# Point mutations in a minibinder against tRNA pseudouridine synthase D

The target was the TRUD domain of tRNA pseudouridine synthase D from Erwinia tasmaniensis.

Target sequence: GVPNYFGSQRFGHDGNNLKLAQRWAADEIRVRERSKRSFILSAARSAMFNQVVSDRLAQQGSLCRVLAGDALQLTGRGSWFVAETAEMDSLQQRVDNNELRITAPLPGSGEWGTRDDALSFEQQSLAHEGALIALMERERVDAARRAMLV

Starting binder sequence: SREVQDRVLDMMKAAFFEAPSIEEQNRYLDAVYRVVSRNSKASSKRLRRVFKRFKHALQAYWLTGEEKYIYEMLDLIEELLDML

Structure prediction before any mutation:
Amino acid sequence: GVPNYFGSQRFGHDGNNLKLAQRWAADEIRVRERSKRSFILSAARSAMFNQVVSDRLAQQGSLCRVLAGDALQLTGRGSWFVAETAEMDSLQQRVDNNELRITAPLPGSGEWGTRDDALSFEQQSLAHEGALIALMERERVDAARRAMLV
Amino acid sequence: SREVQDRVLDMMKAAFFEAPSIEEQNRYLDAVYRVVSRNSKASSKRLRRVFKRFKHALQAYWLTGEEKYIYEMLDLIEELLDML
Repeated sequence: GVPNYFGSQRFGHDGNNLKLAQRWAADEIRVRERSKRSFILSAARSAMFNQVVSDRLAQQGSLCRVLAGDALQLTGRGSWFVAETAEMDSLQQRVDNNELRITAPLPGSGEWGTRDDALSFEQQSLAHEGALIALMERERVDAARRAMLV
Repeated sequence: SREVQDRVLDMMKAAFFEAPSIEEQNRYLDAVYRVVSRNSKASSKRLRRVFKRFKHALQAYWLTGEEKYIYEMLDLIEELLDML
């Protein structure tokens, strides 16, 4: 599998099209058009997802090593469940067999779905993105999960 | 209609955020063109001009990373949706 990055990150771009989202989150600009708002919110969520995936890969050398509290998704389905500490060995085997995928967040309102070490990791990875996360929340974008590998 | 506008916007977002290559982005945009051309009241000439400008801005963004091309693409998306 390969990392499930959004946009041009696959070609080595670190900066995506985030500057508009950052200016909007800081109230430096107003975005009135529905389509522009939708596009910019998607850009911000995509960039934050990509950051978590990159940080996970850098920390673990892999996108296949389960952390306690990961939100795990059955391959081919949209639903997910939380990795319980007592089940880690069996869950790791299911990830290794491509039965489950480890997810990263698309930040937004509500619970992100992770707990324990996985939640701590996501919070640390996005510690500097408070303004963008606040923008997602005030624009009523719901949190979601996306698999880290395709 | 609003439903068609939302569909086109979702397709354009997929082209930009999910396509793995510029070649695949162009395939997504060709699909968008077909949907818009079947549902638009605008002339074929105006529609082709907007898509040509969008593809040029997209390619320029891939080559340079310059923010001005994002602004141009967003304005062109608005113009496109106004035709629906």

All structures and effects on binding described here were computed, not measured in an experiment.

## Trial 1: F17A

F17A, in binder helix 1, sharply decreased predicted affinity. Phe17 had rested against target Phe39, Ser42 and Ala43, with a backbone-to-backbone hydrogen bond to Gly7. The alanine variant could not be placed reliably, which suggested that the ring was an anchor.

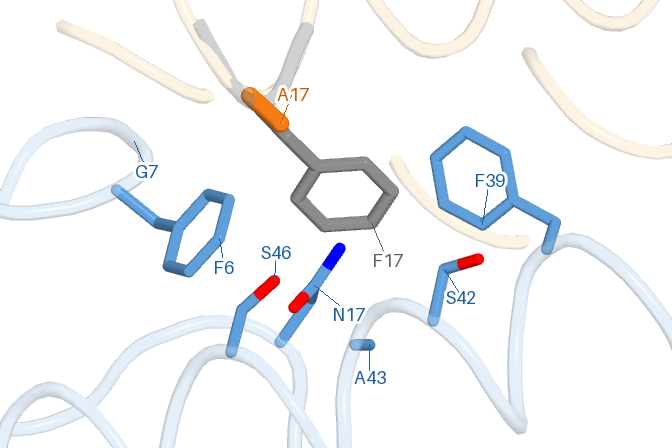
F17A laid onto the parent pose, with the old side chain gray, the new one orange and target residues, including Gly7 and Phe39, blue. Only one of the repeated predictions is pictured each time, with dashes for its possible hydrogen bonds; the discussion ignores those that don't recur across predictions.

## Trial 2: L9G

With L9G, also in helix 1, the modelled interaction got much weaker. Leu9 had packed against target Ser35, and the variant had no dependable pose. Glycine removed that side chain and may also have loosened the helix.

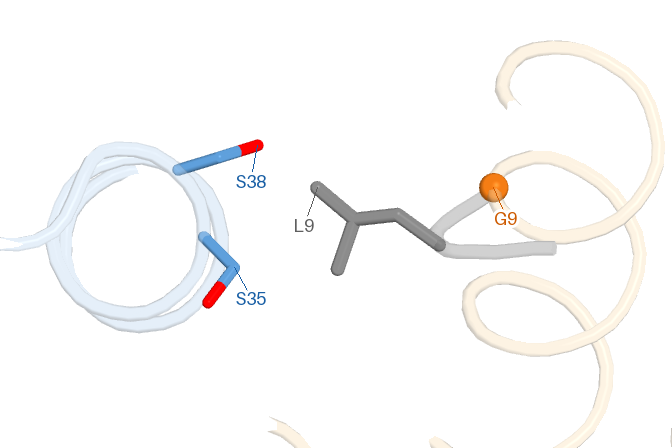
L9G overlaid on the parent pose, beside target Ser35 and Ser38.

## Trial 3: L74D

L74D, in helix 4, was predicted to destabilize the complex severely. Leu74 had lain against target Lys36 and Phe39. The binder now adopted a different pose, with Asp74 hydrogen bonding to target Arg34 and Ser35. A carboxylate was probably too costly to bury beside Phe39.

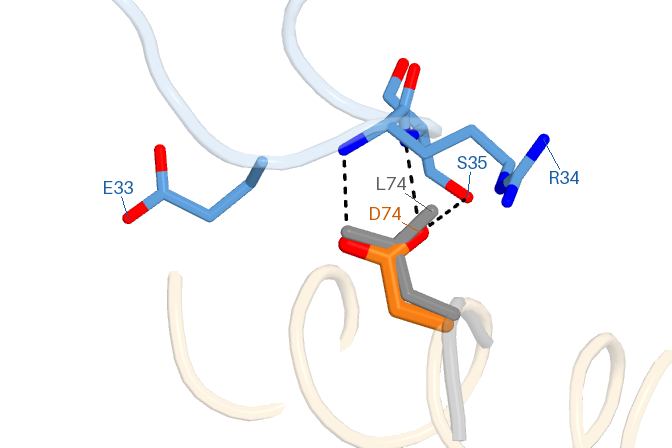
L74D near target Glu33, Arg34 and Ser35, with the old binder laid onto the new pose.

## Trial 4: K13Y

Predicted affinity was far lower with K13Y. From helix 1, Lys13 had hydrogen bonded to target Ser38 and Ser42 while leaning on Phe39, a job suited to a flexible hydrocarbon chain with a polar tip. The tyrosine variant's placement was too uncertain to interpret.

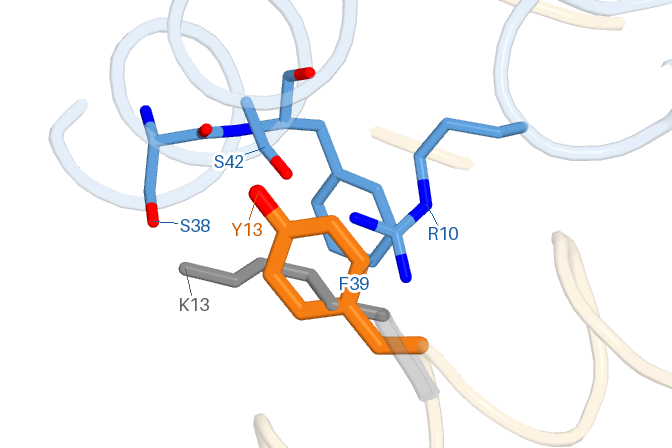
K13Y with target Ser38, Phe39 and Ser42.

## Trial 5: F17Y

F17Y made the modelled interaction much weaker. Tyr17 kept the old contacts and added hydrogen bonds to target Asn17 and the Phe39 backbone, while binder Ile70 lost its contact with Asn17. The new bonds may not have repaid the cost of fitting a hydroxyl into this site.

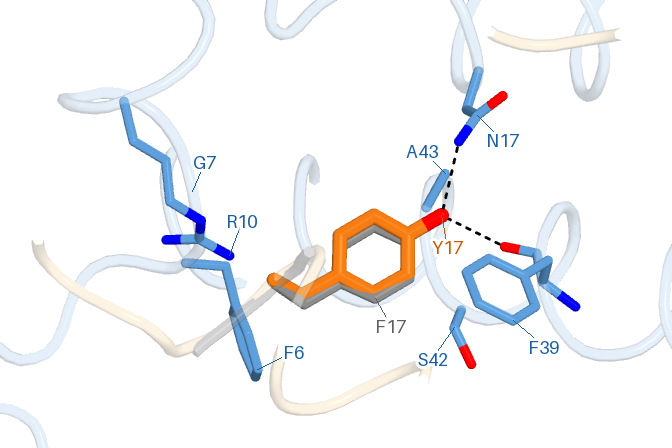
F17Y among target Asn17, Phe39, Ser42 and Ala43.

## Trial 6: E78D

E78D, in helix 4, left predicted affinity about the same and was not kept. Asp78 retained the hydrogen bond to target Ser35 and formed a salt bridge with Lys36, but sat near the like charge of target Glu33. Elsewhere, binder Glu67 gained contacts and Ile70 left target Asn17. Gains and losses plausibly cancelled.

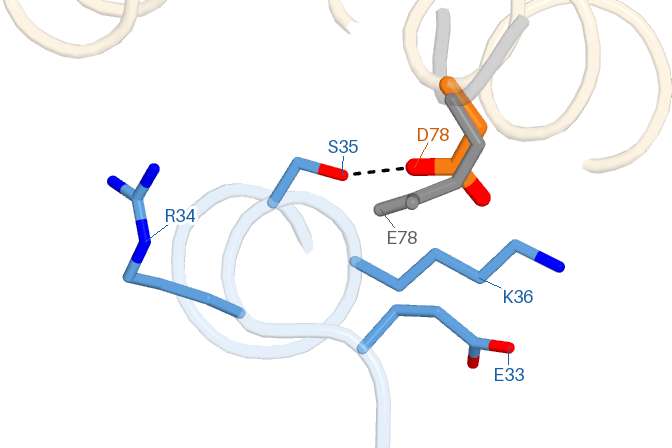
E78D with target Glu33, Ser35 and Lys36.

## Trial 7: L9S

L9S was predicted to destabilize the complex greatly. As with glycine, no trustworthy pose emerged once the leucine against target Ser35 was gone. Both replacements were small and less helix-friendly, so lost packing or lost helicity could have been responsible.

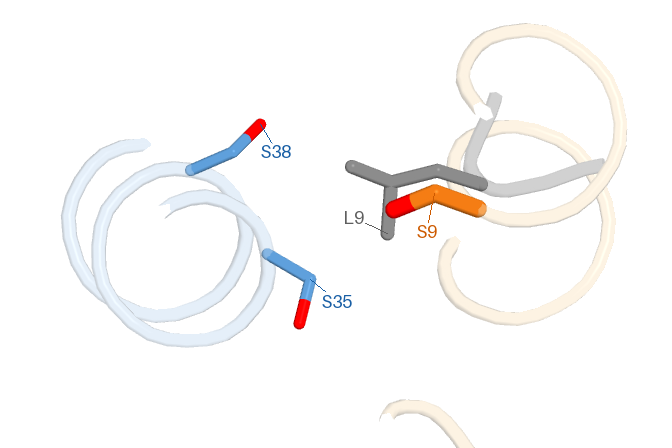
L9S superimposed on the parent pose, near target Ser35 and Ser38.

## Trial 8: K13T

Predicted affinity decreased steeply with K13T, and the variant's binding position was unresolved. Threonine, though polar, was probably too short to reproduce lysine's links to target Ser38 and Ser42. The starting design remained the parent sequence.

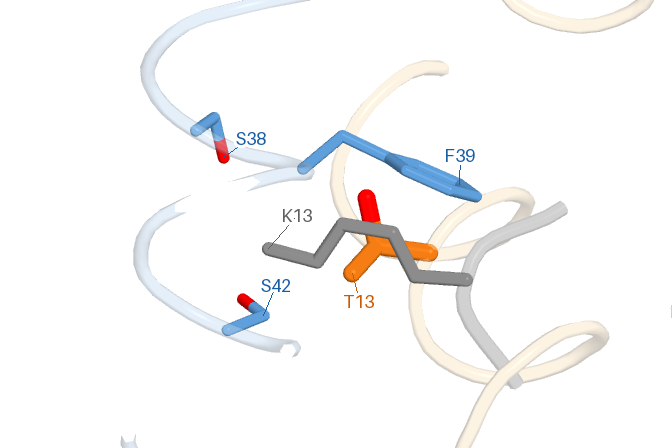
K13T beside target Ser38, Phe39 and Ser42.

## Trial 9: V36L

With V36L, in helix 2, predicted affinity was far higher, and this variant became the parent sequence. Neither valine nor leucine touched the target consistently. However, binder Phe17 gained packing against target Ser46 and binder Met73 against target Phe39, while binder Ile70 lost target Asn17. The effect was presumably indirect, perhaps because the larger side chain adjusted how the binder's helices sat together.

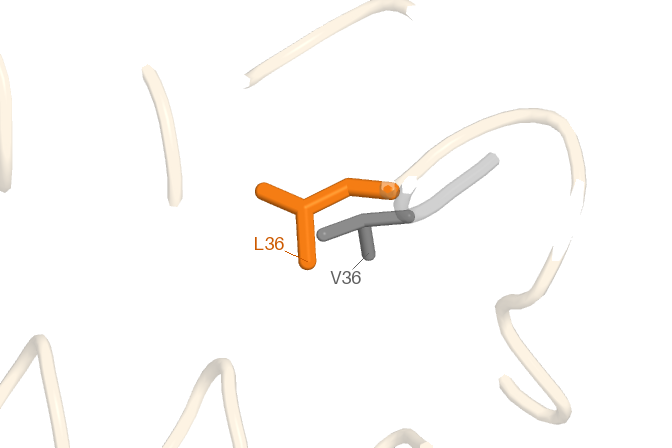
V36L, with no target residue close enough to be drawn.

## Trial 10: Y71L

Y71L, in helix 4, left the modelled interaction essentially unchanged and was set aside. Leu71 still packed against target Leu20 but lacked tyrosine's hydrogen bond to target Arg23, suggesting that this bond contributed little.

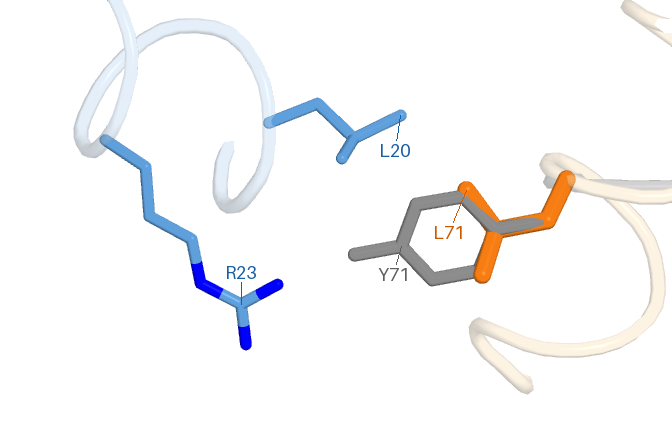
Y71L next to target Leu20 and Arg23.

## Trial 11: I70L

I70L, in helix 4, was predicted to stabilize the complex and joined V36L in the parent sequence. Ile70 had touched target Leu20, whereas Leu70 reached Phe39 too. Binder Phe16 and Phe17 both gained contact with target Phe11, which binder Trp62 gave up, and Phe17 also met target Phe6. Moving the side-chain branch outward apparently improved the fit to this hydrophobic surface.

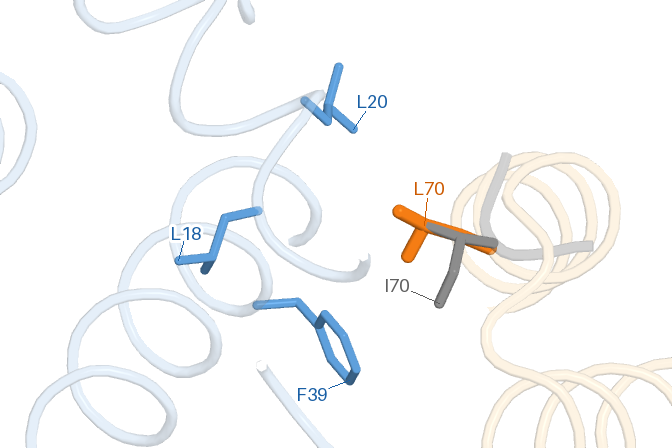
I70L with target Leu18, Leu20 and Phe39.

## Trial 12: L70P

The modelled interaction got weaker with L70P. Proline only grazed target Leu20 and no longer reached Phe39, and binder Phe17 lost target Phe11. Reduced packing, possibly with helix strain, seemed to outweigh a new hydrogen bond from binder Tyr61 to the target Asn17 backbone.

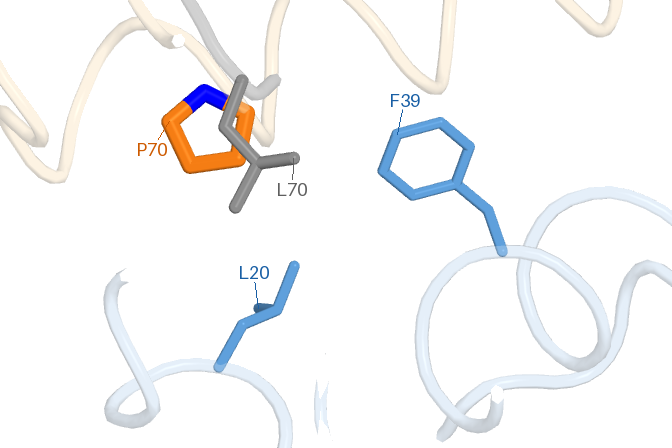
L70P beside target Leu20 and Phe39.

## Trial 13: K13Y

K13Y, now made on V36L+I70L, greatly decreased predicted affinity. Tyr13 packed against target Ser38 and Phe39 and bonded to the Ser35 and Phe39 backbones. However, lysine's hydrogen bonds to Ser38 and Ser42 disappeared, as did the salt bridge from binder Glu18 to target Arg146. Again, a rigid ring appeared a poor substitute for lysine's flexible reach.

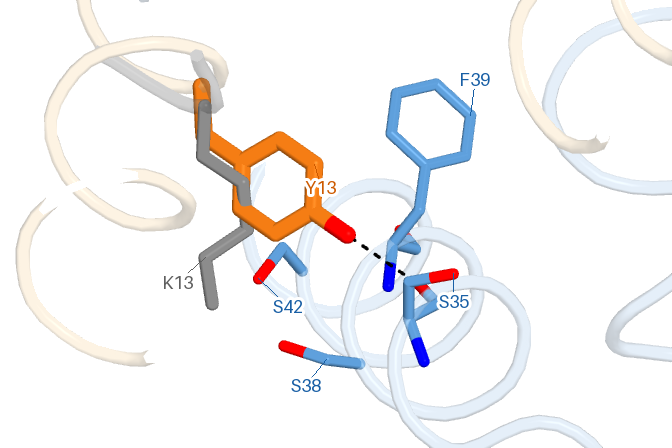
K13Y among target Ser35, Ser38, Phe39 and Ser42.

## Trial 14: R2K

Predicted affinity hardly moved with R2K, at the start of helix 1, so Arg2 stayed. Both side chains packed against target Arg34. Lysine avoided the close approach of like charges, but that repulsion apparently mattered little.

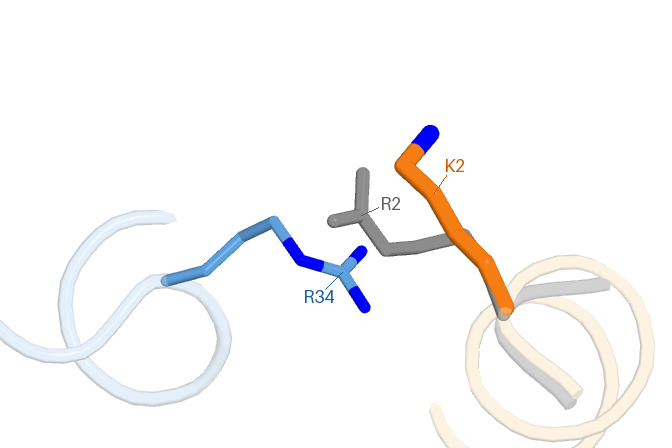
R2K alongside target Arg34.

## Trial 15: Y61H

Y61H, in helix 3, was predicted to destabilize the complex. Histidine kept a hydrogen bond to target Asn17 and also packed against it, and binder Gly65 and Ile77 gained contacts. Binder Leu70, however, lost target Phe39. That loss may have mattered, though the mixed changes gave no clear explanation.

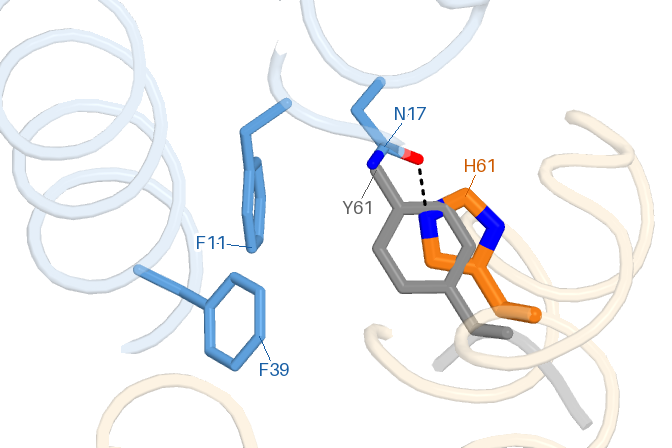
Y61H with target Phe11, Asn17 and Phe39.

## Trial 16: F16Y

Predicted affinity was lower with F16Y, in helix 1. Phe16 had touched target Phe11 and Phe39, while Tyr16 kept only Phe39. Binder Phe17 also lost Phe11, and binder Trp62 traded packing on target Ser8 for Phe11. The hydroxyl probably disturbed this aromatic cluster.

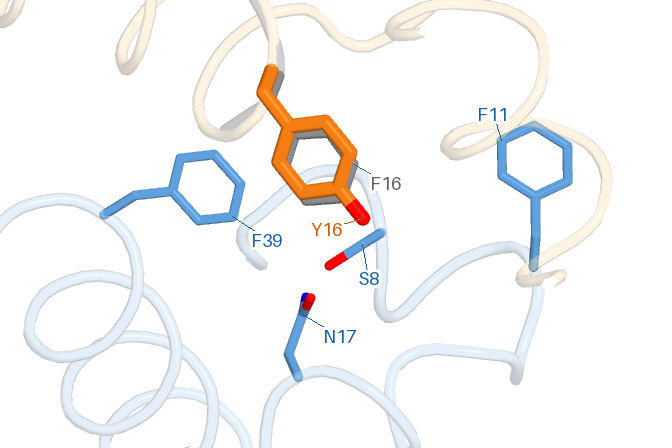
F16Y near target Ser8, Phe11 and Phe39.

## Trial 17: D6E

D6E, in helix 1, weakened the modelled interaction. The salt bridge to target Arg34 survived, but binder Arg2 stopped packing against that residue, and binder Phe17 lost target Phe6 and Phe11. Holding the same bridge with a longer side chain may have nudged the helix.

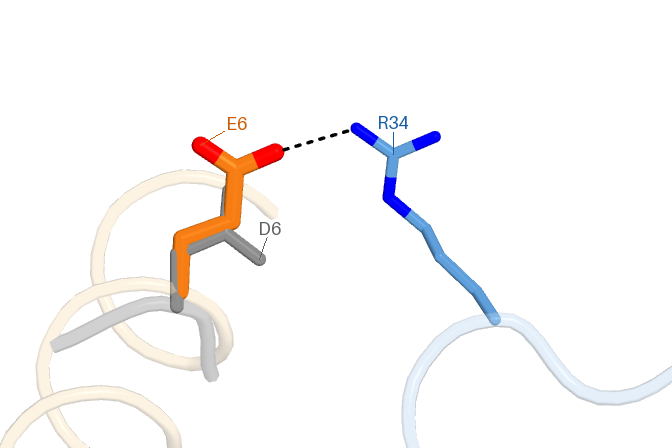
D6E with target Arg34.

## The final design

The best design was V36L+I70L, with a confidently modelled interface and far higher predicted affinity than the start.

Final binder sequence: SREVQDRVLDMMKAAFFEAPSIEEQNRYLDAVYRVLSRNSKASSKRLRRVFKRFKHALQAYWLTGEEKYLYEMLDLIEELLDML

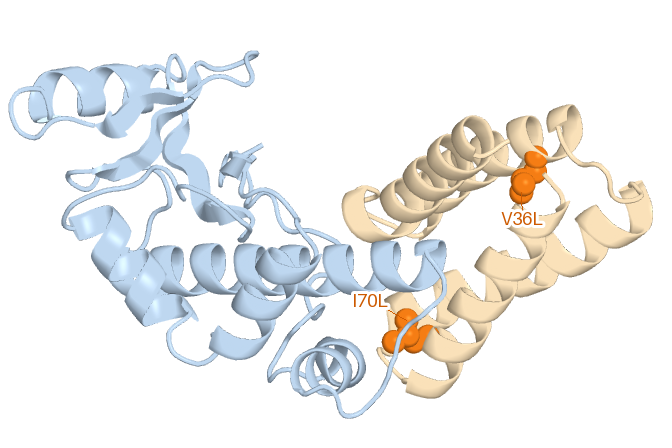
The final complex, with the target pale blue, the binder pale orange and the V36L+I70L side chains as orange spheres.

## What this target wants from a binder

The predictions favored hydrophobic packing around target Phe39, supplied by binder Phe16, Phe17, Leu70, Met73 and Leu74 and extending to target Phe6, Phe11 and Leu20. Phenylalanine was preferred to tyrosine at binder positions 16 and 17, and leucine to isoleucine or proline at 70. Away from the interface, binder Leu36 gave the largest predicted gain.

Along helix 1, the models favored Leu9 against target Ser35, Lys13 reaching target Ser38 and Ser42, and the short Asp6 paired with target Arg34. Binder positions 2, 71 and 78 each tolerated the one replacement tried.

The changes to avoid, by these predictions, were small residues at binder positions 9, 13 and 17, tyrosine at 13, histidine at 61, and a hydroxyl, charge or proline in the hydrophobic patch. Extra hydrogen bonds alone were no guarantee of higher predicted affinity.